Nanobody designs against a DUF739 family protein

A tryptophan sits in a loop of the target, a DUF739 family protein from Bacillota, at a site it shares with strand tyrosines and the hydrophobic and charged side chains of nearby helices. The binder is a nanobody (VHH) of 116 residues. None of these nanobodies has been made or assayed, so every structure and every effect on binding is a computed prediction.

Target sequence: MNYVYDYSRFRGDIKAKFKTECNFSRAMGFTSQNSLSDRFNGKVAWRQDEMKKACELLEQPLEMVKTYFFTYVVRK

Starting nanobody: EVKLVESGGGLVQPGGSLRLSCAASGSVSGVYSVGWYRQTPGKQRDLVADIFFDGSTKYGDSVKGRFTISRDNTKNTVYLQMNSLKPEDTAVYYCYGEYQLGGIYWGQGTQVTVSS

Structure prediction before any mutation:
């Protein structure tokens, strides 16, 4: 059984706070058009500093890192 | 991928001390937590100590005050200082870590034996 990450809570909170993922990507300091999408589709791993910064930008406690970045779904 | 290698186990008398090390290599930048579990024959692995990405720690109740977990980020190595060891601490000690994209990884284990 294969696992992938479920970012739906994180992406929902992004849209609630920043309205678009583009706005959030800019606030994160990402300079590439694909930086955020590459992380969501699993091409690039989220770094520890990025996960902390994301929580800070969303004004969420650091305990949300587990929910945002380490929620697995079962994939067939 | 991440690879975890434990060292530092051995035989020690009650009241003695040991220091375990766990070196991590590979895709280690997305760490959530690293730590130690222990297992005796016929039982589940029990939490010994956990150190999280933000530096916070968590200990199993039976080791609080005796064991200290620490991390050297420059070496990607986690240490477990075990003081005031008791026969009940005899177990195989496993390093583990949770990493972005990689999931959860376990070392092969190192035996700690506390006996007179």
């Amino acid at each position: 059984m294969n696992y992938v990450y479920d970012y739906s809570r994180f992406r929902g909170d992004i849209k609630a706070k920043f309205k678009t993922e583009c706005n959030f990507s800019r606030a994160m300091g990402f300079t590439s058009q694909n930086s955020l999408s590459d992380r969501f589709n699993g091409k690039v791993a989220w770094r520890q500093d990025e996960m902390k910064k994301a929580c800070e930008l969303l004004e969420q406690p650091l305990e949300m890192v587990k929910t945002y970045f380490f929620t697995y779904v079962v994939r067939k | 991928e991440v690879k975890l290698v434990e060292s530092g186990g051995g035989l020690v008398q009650p009241g003695g001390s040991l220091r375990l090390s766990c070196a991590a290599s590979g895709s280690v930048s997305g760490v959530y937590s690293v730590g130690w579990y222990r297992q005796t024959p016929g039982k589940q692995r029990d939490l010994v100590a956990d150190i999280f990405f933000d530096g916070s720690t968590k200990y199993g109740d039976s080791v609080k005050g005796r064991f200290t977990i620490s991390r050297d980020n420059t070496k990607n190595t986690v240490y477990l200082q075990m003081n005031s060891l008791k026969p009940e601490d005899t177990a195989v000690y496993y390093c583990y870590g949770e990493y972005q994209l990689g999931g959860i990884y376990w070392g092969q284990g190192t035996q700690v034996t506390v006996s007179s």

Residues are numbered sequentially along each chain, without an antibody numbering scheme. In the starting model, CDR1 makes a backbone hydrogen bond from Ser29 to the target's Gln48 and rests Tyr32 against the target's Val65, Lys66 and Phe70. In CDR2, Phe53 lies on the target's helices. CDR3 runs from Glu98, paired with the target's Lys66, through Gln100, which meets that tryptophan, the target's Trp46, to Leu101, bonded through its backbone to the target's Tyr5. All mutations are in the nanobody, and each design is built on and compared with the running best, initially the starting sequence.

Design 1. Mutating aspartate 54 to glutamine in CDR2 is expected to hurt binding badly. Asp54 only grazes the target's Lys52 and Leu62, and the glutamine variant cannot be placed reliably on the target. Losing a negative charge near that lysine may matter, but so faint a contact does not account for so large a drop. The starting sequence remains the running best.

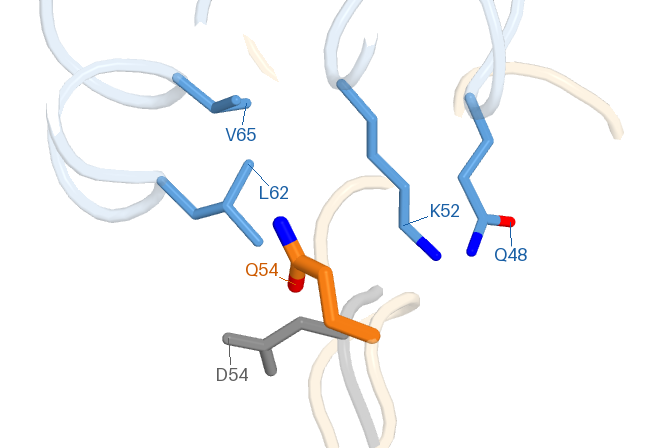
Aspartate 54 to glutamine, laid onto the earlier pose near the target's Gln48, Lys52, Leu62 and Val65, with the old side chain gray, the new one orange and target residues blue. These views use one predicted model apiece and draw its polar contacts as dashes; the text goes by what most predictions agree on, which may be fewer bonds.

Design 2. With serine 29 to tyrosine, glycine 30 to asparagine and leucine 101 to isoleucine, the nanobody is predicted to bind much worse, and its position becomes uncertain. Before the change, Ser29 bonds to the backbone of the target's Gln48, Gly30 skims the target surface around Trp46 and Met51, and Leu101 covers the target's Gly42, Val44 and Ala45. Extra bulk could crowd CDR1, or isoleucine's branch near the backbone could alter the fit of CDR3. The effects cannot be separated, and all are discarded.

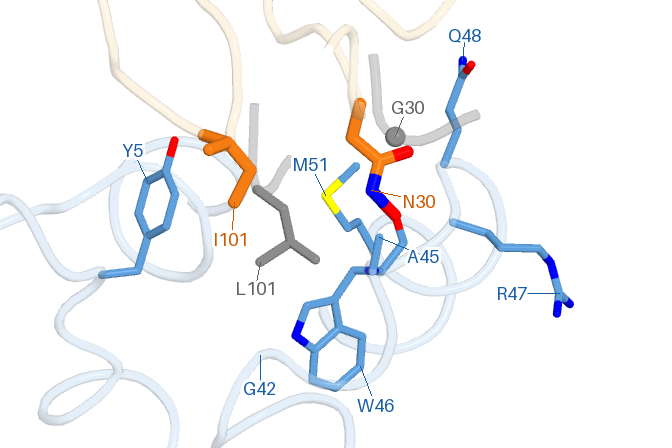
Glycine 30 to asparagine and leucine 101 to isoleucine, with the target's Tyr5, Gly42, Ala45, Trp46, Gln48 and Met51.

Design 3. Serine 29 to lysine, tyrosine 99 to phenylalanine and leucine 101 to phenylalanine are together predicted to be very damaging. Ser29 bonds to the target's Gln48, and Tyr99 and Leu101 to the target's Tyr5, all through main-chain atoms that the new residues still have. Even so, no dependable binding arrangement emerges. A ring may fit poorly on the small target residues under Leu101, though any of the mutations could be responsible. None is kept.

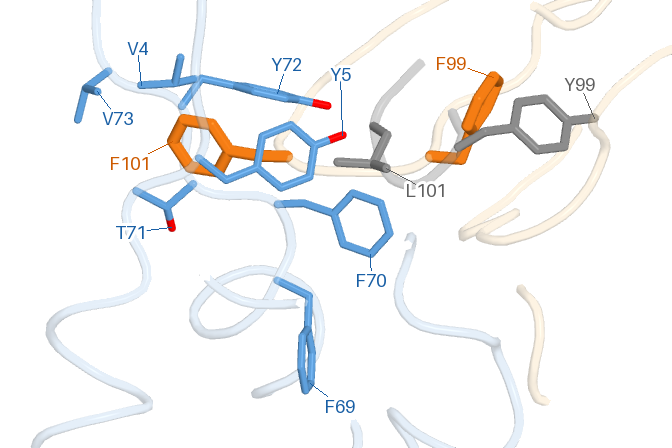
Leucine 101 to phenylalanine and tyrosine 99 to phenylalanine, overlaid on the earlier pose with the target's Val4, Tyr5, Phe69, Phe70 and Tyr72.

Design 4. Changing glutamate 98 to valine in CDR3 is expected to hurt a great deal. Glu98 forms a salt bridge with the target's Lys66, hydrogen bonds to its Tyr72 and leans on its Phe70. Valine is shorter and can supply neither the charge nor a side-chain hydrogen bond, which plausibly explains why the variant has no well-defined placement. Glutamate stays.

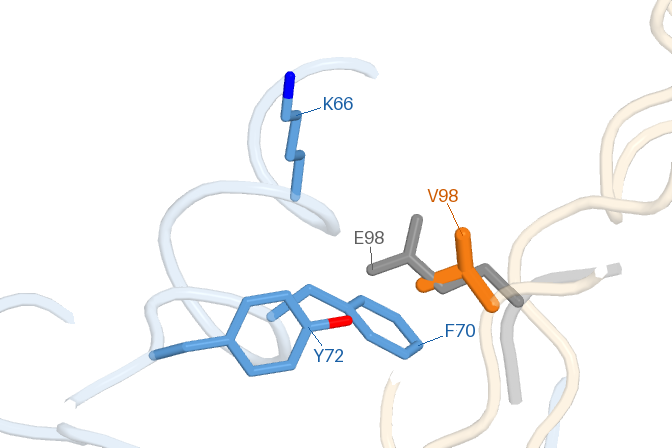
Glutamate 98 to valine, beside the target's Lys66, Phe70 and Tyr72.

Design 5. With serine 29 to proline, aspartate 54 to glutamate and glycine 102 to leucine, the nanobody is predicted to bind better. Pro29 gives up serine's backbone bond to the target's Gln48 and only brushes its Ala45 and Trp46. The neighboring residues take over: Gly30 now bonds backbone to backbone with the target's Trp46, and the Val31 backbone bonds to its Gln48. Proline restricts backbone motion and may favor this arrangement of CDR1.

In CDR2, Glu54 reaches farther than aspartate and settles against the target's Leu62 and Glu63, although that brings like charges close together. Phe53 loses its backbone bond to the target's Gln48 but gains contact with its Met51. In CDR3, Leu102 is as marginal to the target's Tyr5 as glycine was, and Glu98 loses its salt bridge. The gain belongs to the three mutations as a set, and this design becomes the running best.

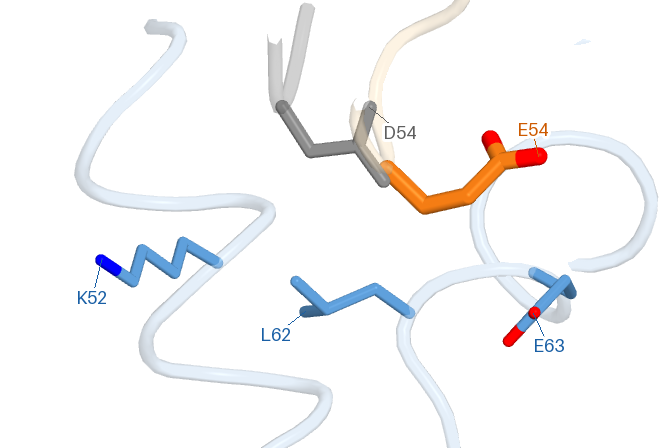
Aspartate 54 to glutamate, with the target's Lys52, Leu62 and Glu63.

Design 6. Glycine 30 to phenylalanine is predicted to be severely damaging. In the running best, Gly30 lies close enough to the target's Trp46 for their backbones to hydrogen bond. With a ring attached there, the model no longer settles on a binding position, perhaps because the loop cannot approach as closely. Glycine is retained.

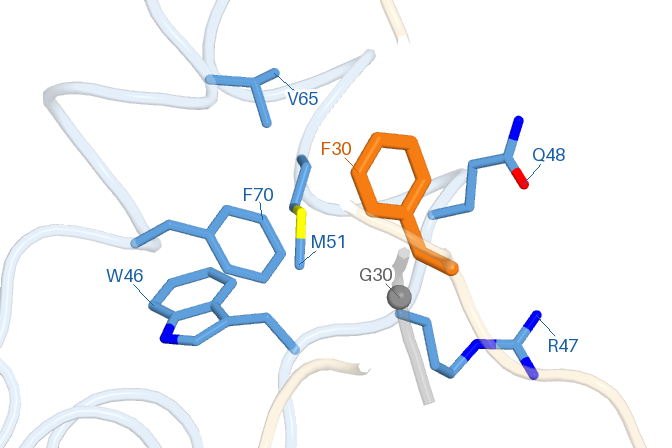
Glycine 30 to phenylalanine, among the target's Trp46, Arg47, Gln48, Met51, Val65 and Phe70.

Design 7. A variant carrying glycine 30 to leucine is predicted to bind far worse. Leucine is more flexible than phenylalanine and could in principle suit the target's nearby Met51, yet the complex is too uncertain to show either that contact or the bond to the target's Trp46. The difficulty seems to extend beyond aromatic rings, and the mutation is dropped.

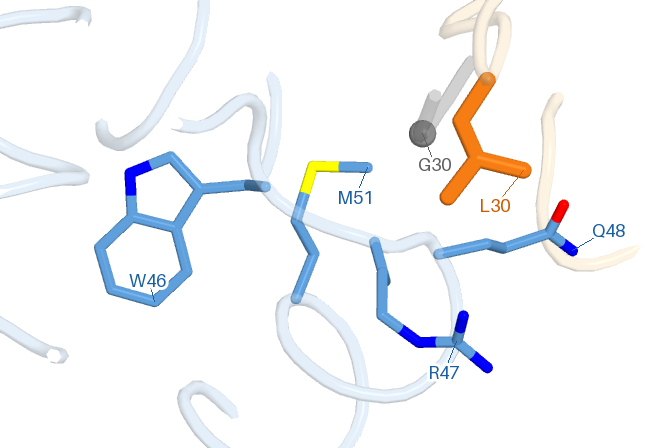
Glycine 30 to leucine, next to the target's Trp46, Arg47, Gln48 and Met51.

Design 8. Glycine 30 to aspartate is expected to hurt sharply. A short acidic side chain might seem a match for the target's Arg47, but the defined contact that glycine makes with the target's Trp46 gives way to an unreliable model. Polar and hydrophobic replacements fare alike, suggesting a constraint of space or backbone shape. The running best is unchanged.

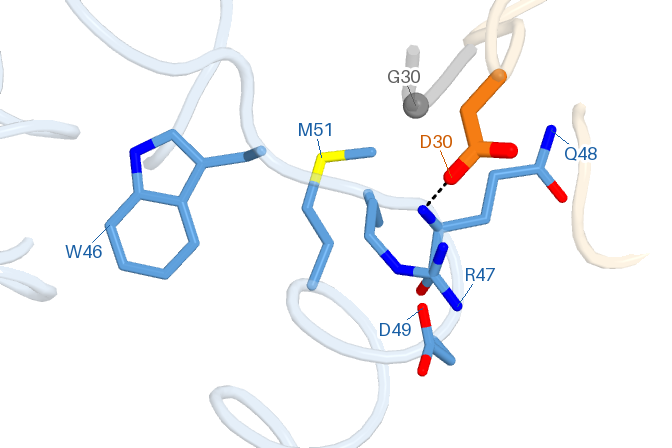
Glycine 30 to aspartate, with the target's Trp46, Arg47, Gln48, Asp49 and Met51.

Design 9. Combining glutamine 100 to glutamate, leucine 101 to asparagine and leucine 102 to valine is predicted to be highly damaging, and leaves the binding mode unresolved. Gln100 lies against the target's Trp46 and Phe70, hydrogen bonding to its Tyr7 and to the backbones of its Trp46 and Phe69. Glutamate has much the same shape but cannot donate hydrogen bonds from its side chain. Asparagine, meanwhile, puts a polar group where Leu101 covers the target's Tyr5, Gly42, Val44 and Ala45. Either is a plausible cause, and the peripheral change at 102 cannot be excluded. The set is rejected.

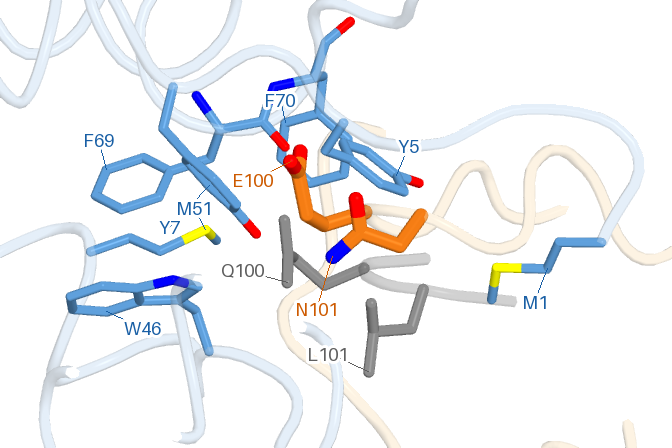
Glutamine 100 to glutamate and leucine 101 to asparagine, superposed on the earlier pose with the target's Tyr5, Tyr7, Trp46, Phe69 and Phe70.

Design 10. After mutating valine 31 to threonine in CDR1, the nanobody is predicted to bind much worse. Val31 bonds to the target's Gln48 through its backbone, and threonine merely exchanges a methyl for a hydroxyl, yet the variant finds no convincing placement. The contacts do not explain this, although valine's hydrophobicity may help hold the loop in shape. Valine stays.

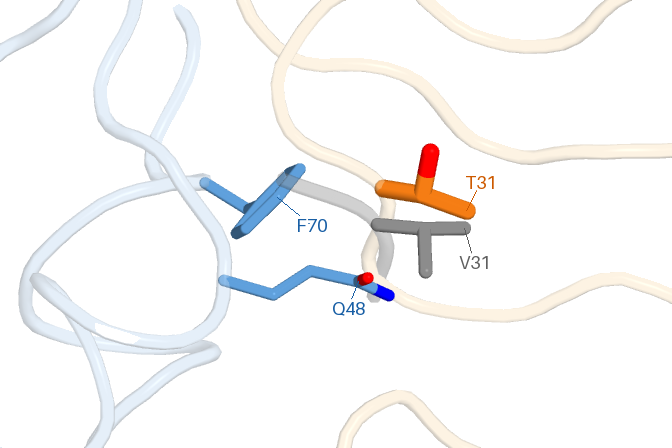
Valine 31 to threonine, near the target's Gln48 and Phe70.

Design 11. Glycine 103 to tyrosine in CDR3 is predicted to be advantageous. Glycine hardly reaches the target's Tyr5, whereas the new ring nestles against the target's Tyr3, Tyr5 and Tyr72, and Tyr103 also hydrogen bonds to the backbone of that Tyr3. The salt bridge between Glu98 and the target's Lys66 returns as well. Tyrosine probably suits these strands because it offers both a broad face for their aromatic side chains and a polar tip. As the only mutation, it can take the credit, and the design becomes the running best.

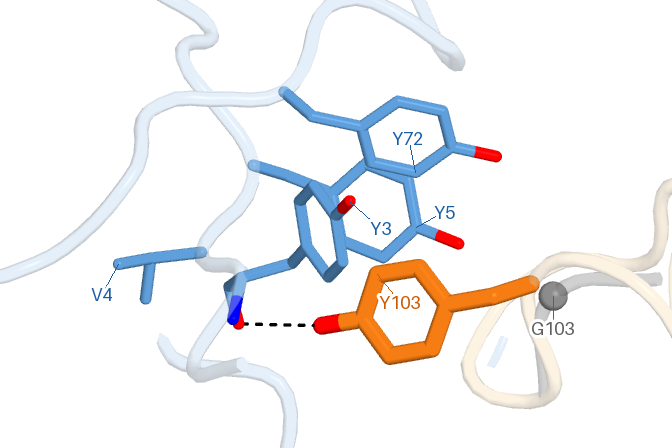
Glycine 103 to tyrosine, with the target's Tyr3, Val4, Tyr5 and Tyr72.

Design 12. Leucine 101 to glycine is expected to hurt substantially. The backbone bond to the target's Tyr5 survives, but leucine's side-chain contacts with the target's Tyr5, Gly42 and Ala45 disappear. Elsewhere, Glu98 loses its hydrogen bond to the target's Tyr72, Gln100 comes to rest on the target's Tyr5, and Glu54 is no longer close to the charge of the target's Glu63. The backbone bond alone appears insufficient, with leucine probably both covering the surface and steadying CDR3. Leucine is kept.

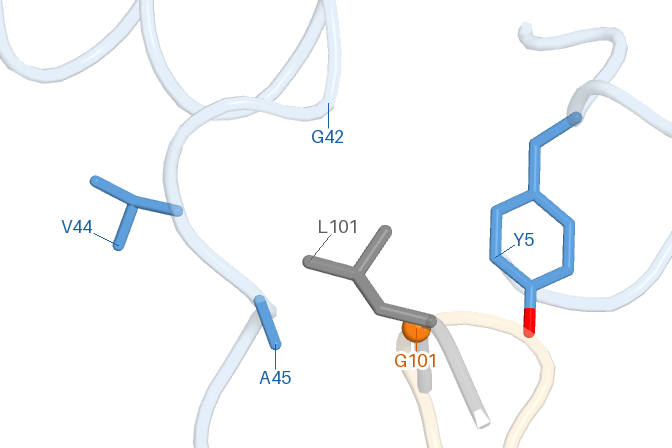
Leucine 101 to glycine, with the target's Tyr5, Gly42, Val44 and Ala45.

Design 13. Tyrosine 32 to glycine, phenylalanine 53 to tyrosine and tyrosine 103 to serine give a nanobody predicted to bind far worse, with no trustworthy position on the target. Glycine removes the ring lying on the target's Lys66 and Phe70, and serine removes the one among its strand tyrosines. Tyr53 adds a hydroxyl where Phe53 meets the target's Gln48, Met51, Lys52, Leu62 and Val65. Every CDR is altered, so the loss cannot be assigned to one position. Nothing is carried forward.

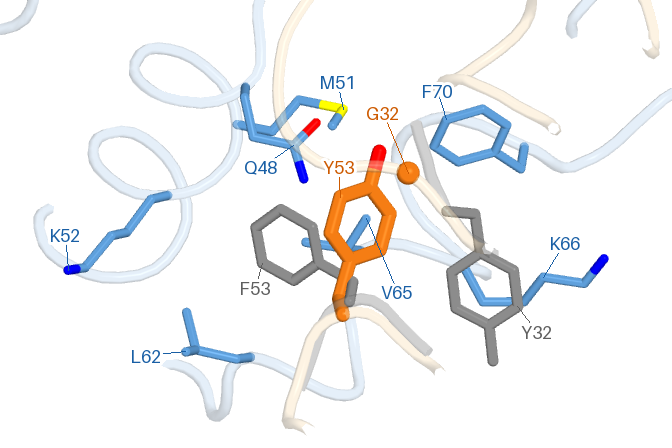
Phenylalanine 53 to tyrosine and tyrosine 32 to glycine, laid onto the earlier pose with the target's Met51, Lys52, Leu62, Val65, Lys66 and Phe70.

Design 14. Glycine 30 to alanine is predicted to be strongly damaging. Ala30 preserves the backbone bond to the target's Trp46 and even adds contact with its Arg47 and Met51, so the contacts alone do not explain the loss. The methyl may be wedged into too small a space, or the loop may need a backbone conformation that only glycine adopts easily. Either reading fits the other substitutions here, and glycine remains.

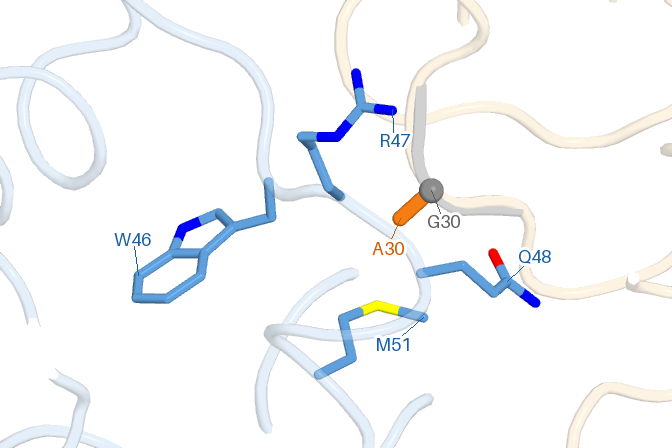
Glycine 30 to alanine, against the target's Trp46, Arg47, Gln48 and Met51.

Design 15. Replacing the CDR2 ring by mutating phenylalanine 53 to leucine is expected to hurt greatly. Phe53 spans the target's helices, from Gln48, Met51 and Lys52 to Leu62 and Val65. Leucine is also hydrophobic, but smaller and not flat, and the variant cannot be positioned with any certainty. The patch seems to call for phenylalanine's particular shape, and the running best keeps it.

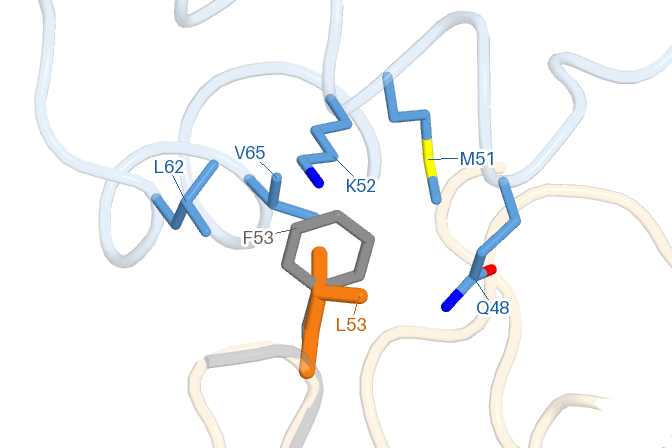
Phenylalanine 53 to leucine, overlaid on the earlier pose with the target's Gln48, Met51, Lys52, Leu62 and Val65.

Design 16. A nanobody with glutamine 100 to leucine, leucine 101 to valine and tyrosine 103 to phenylalanine is predicted to bind much worse. Leucine cannot reproduce glutamine's side-chain hydrogen bonding near the target's Tyr7, Trp46 and Phe69. Valine has less reach toward the target's Gly42 and Ala45, and phenylalanine lacks the hydroxyl that likely bonds to the backbone of the target's Tyr3. The resulting model is too doubtful to show which loss matters, and the mutations are set aside.

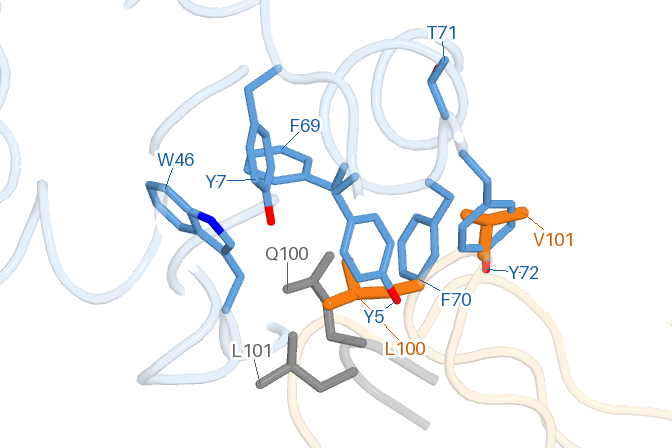
Glutamine 100 to leucine and leucine 101 to valine, placed on the earlier pose with the target's Tyr5, Tyr7, Trp46, Phe69 and Phe70.

Design 17. Glycine 30 to tryptophan is expected to hurt severely. The largest side chain goes where glycine's backbone meets that of the target's Trp46, and no credible complex results. This agrees with the inference that the position has little room or needs glycine's backbone freedom. The running best stands.

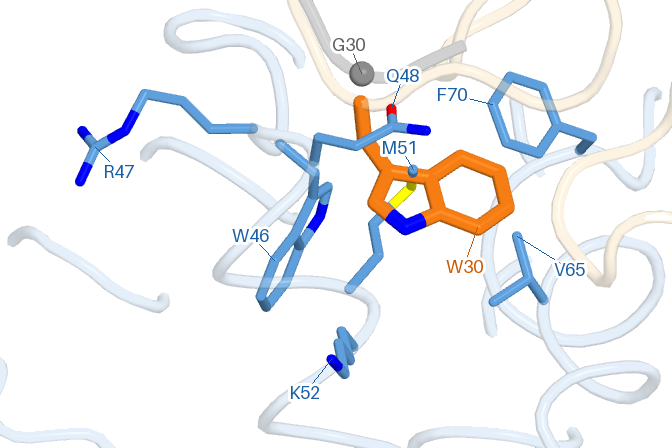
Glycine 30 to tryptophan, superposed on the earlier pose with the target's Trp46, Arg47, Gln48, Met51 and Phe70.

Design 18. Proline 29 to tyrosine, leucine 102 to arginine and tyrosine 103 to phenylalanine are jointly predicted to be very damaging, leaving the nanobody's placement in doubt. Pro29 makes only glancing contact with the target's Ala45, Trp46 and Gln48, as Leu102 does with its Tyr5, so any contribution from them may come through loop shape. Phenylalanine keeps a ring for the target's strand tyrosines but loses the polar tip. None of these changes is tested alone, and none is adopted.

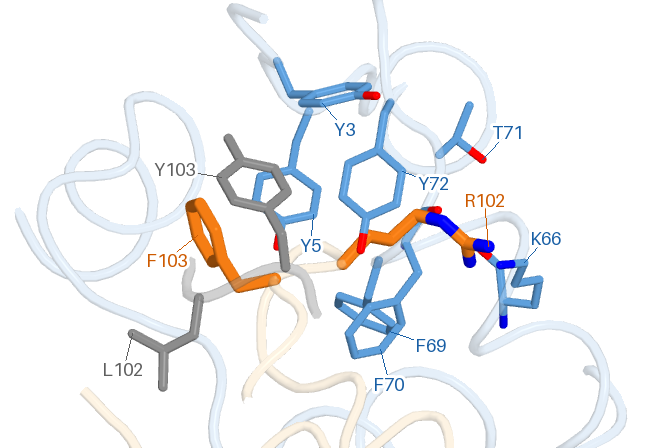
Tyrosine 103 to phenylalanine and leucine 102 to arginine, laid onto the earlier pose with the target's Tyr3, Tyr5, Lys66, Phe70 and Tyr72.

The best overall is design 11, which carries serine 29 to proline, aspartate 54 to glutamate, glycine 102 to leucine and glycine 103 to tyrosine. It is predicted to bind far better than the starting nanobody, though the modelled interface is only moderately certain.

Final nanobody: EVKLVESGGGLVQPGGSLRLSCAASGSVPGVYSVGWYRQTPGKQRDLVADIFFEGSTKYGDSVKGRFTISRDNTKNTVYLQMNSLKPEDTAVYYCYGEYQLLYIYWGQGTQVTVSS

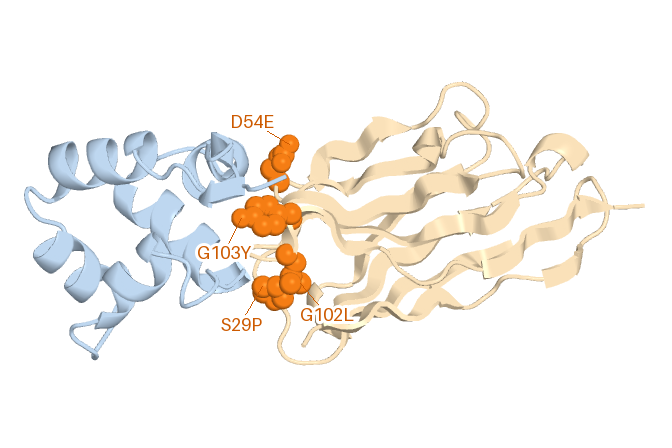
The whole final complex, with the target pale blue, the nanobody pale orange and the side chains that differ from the start as orange spheres.

Against this target, the predictions favor a CDR1 that approaches Trp46 and Gln48 with its backbone, using glycine at nanobody position 30 and valine at 31, while Tyr32 lies on the target's Lys66 and Phe70. On the target's helices they favor phenylalanine at position 53, spanning Met51, Leu62 and Val65. Pro29, Glu54 and Leu102 are supported only as a group.

In CDR3, the models favor glutamate at 98 for the target's Lys66 and Tyr72, leucine at 101 over its Gly42 and Ala45, and tyrosine at 103 among its Tyr3, Tyr5 and Tyr72. The backbones of Tyr99 and Leu101 bond to the target's Tyr5. An amide appears well suited to position 100, between the target's Tyr7, Trp46 and Phe69, although Gln100 is never changed alone.

The predictions argue against any side chain at position 30, even a methyl that adds contacts, and against shrinking Phe53 or Leu101. They also disfavor valine at 98, threonine at 31 and, in the starting design, glutamine at 54. The room for added bulk that they do show lies beside the target's strand tyrosines, within reach of position 103.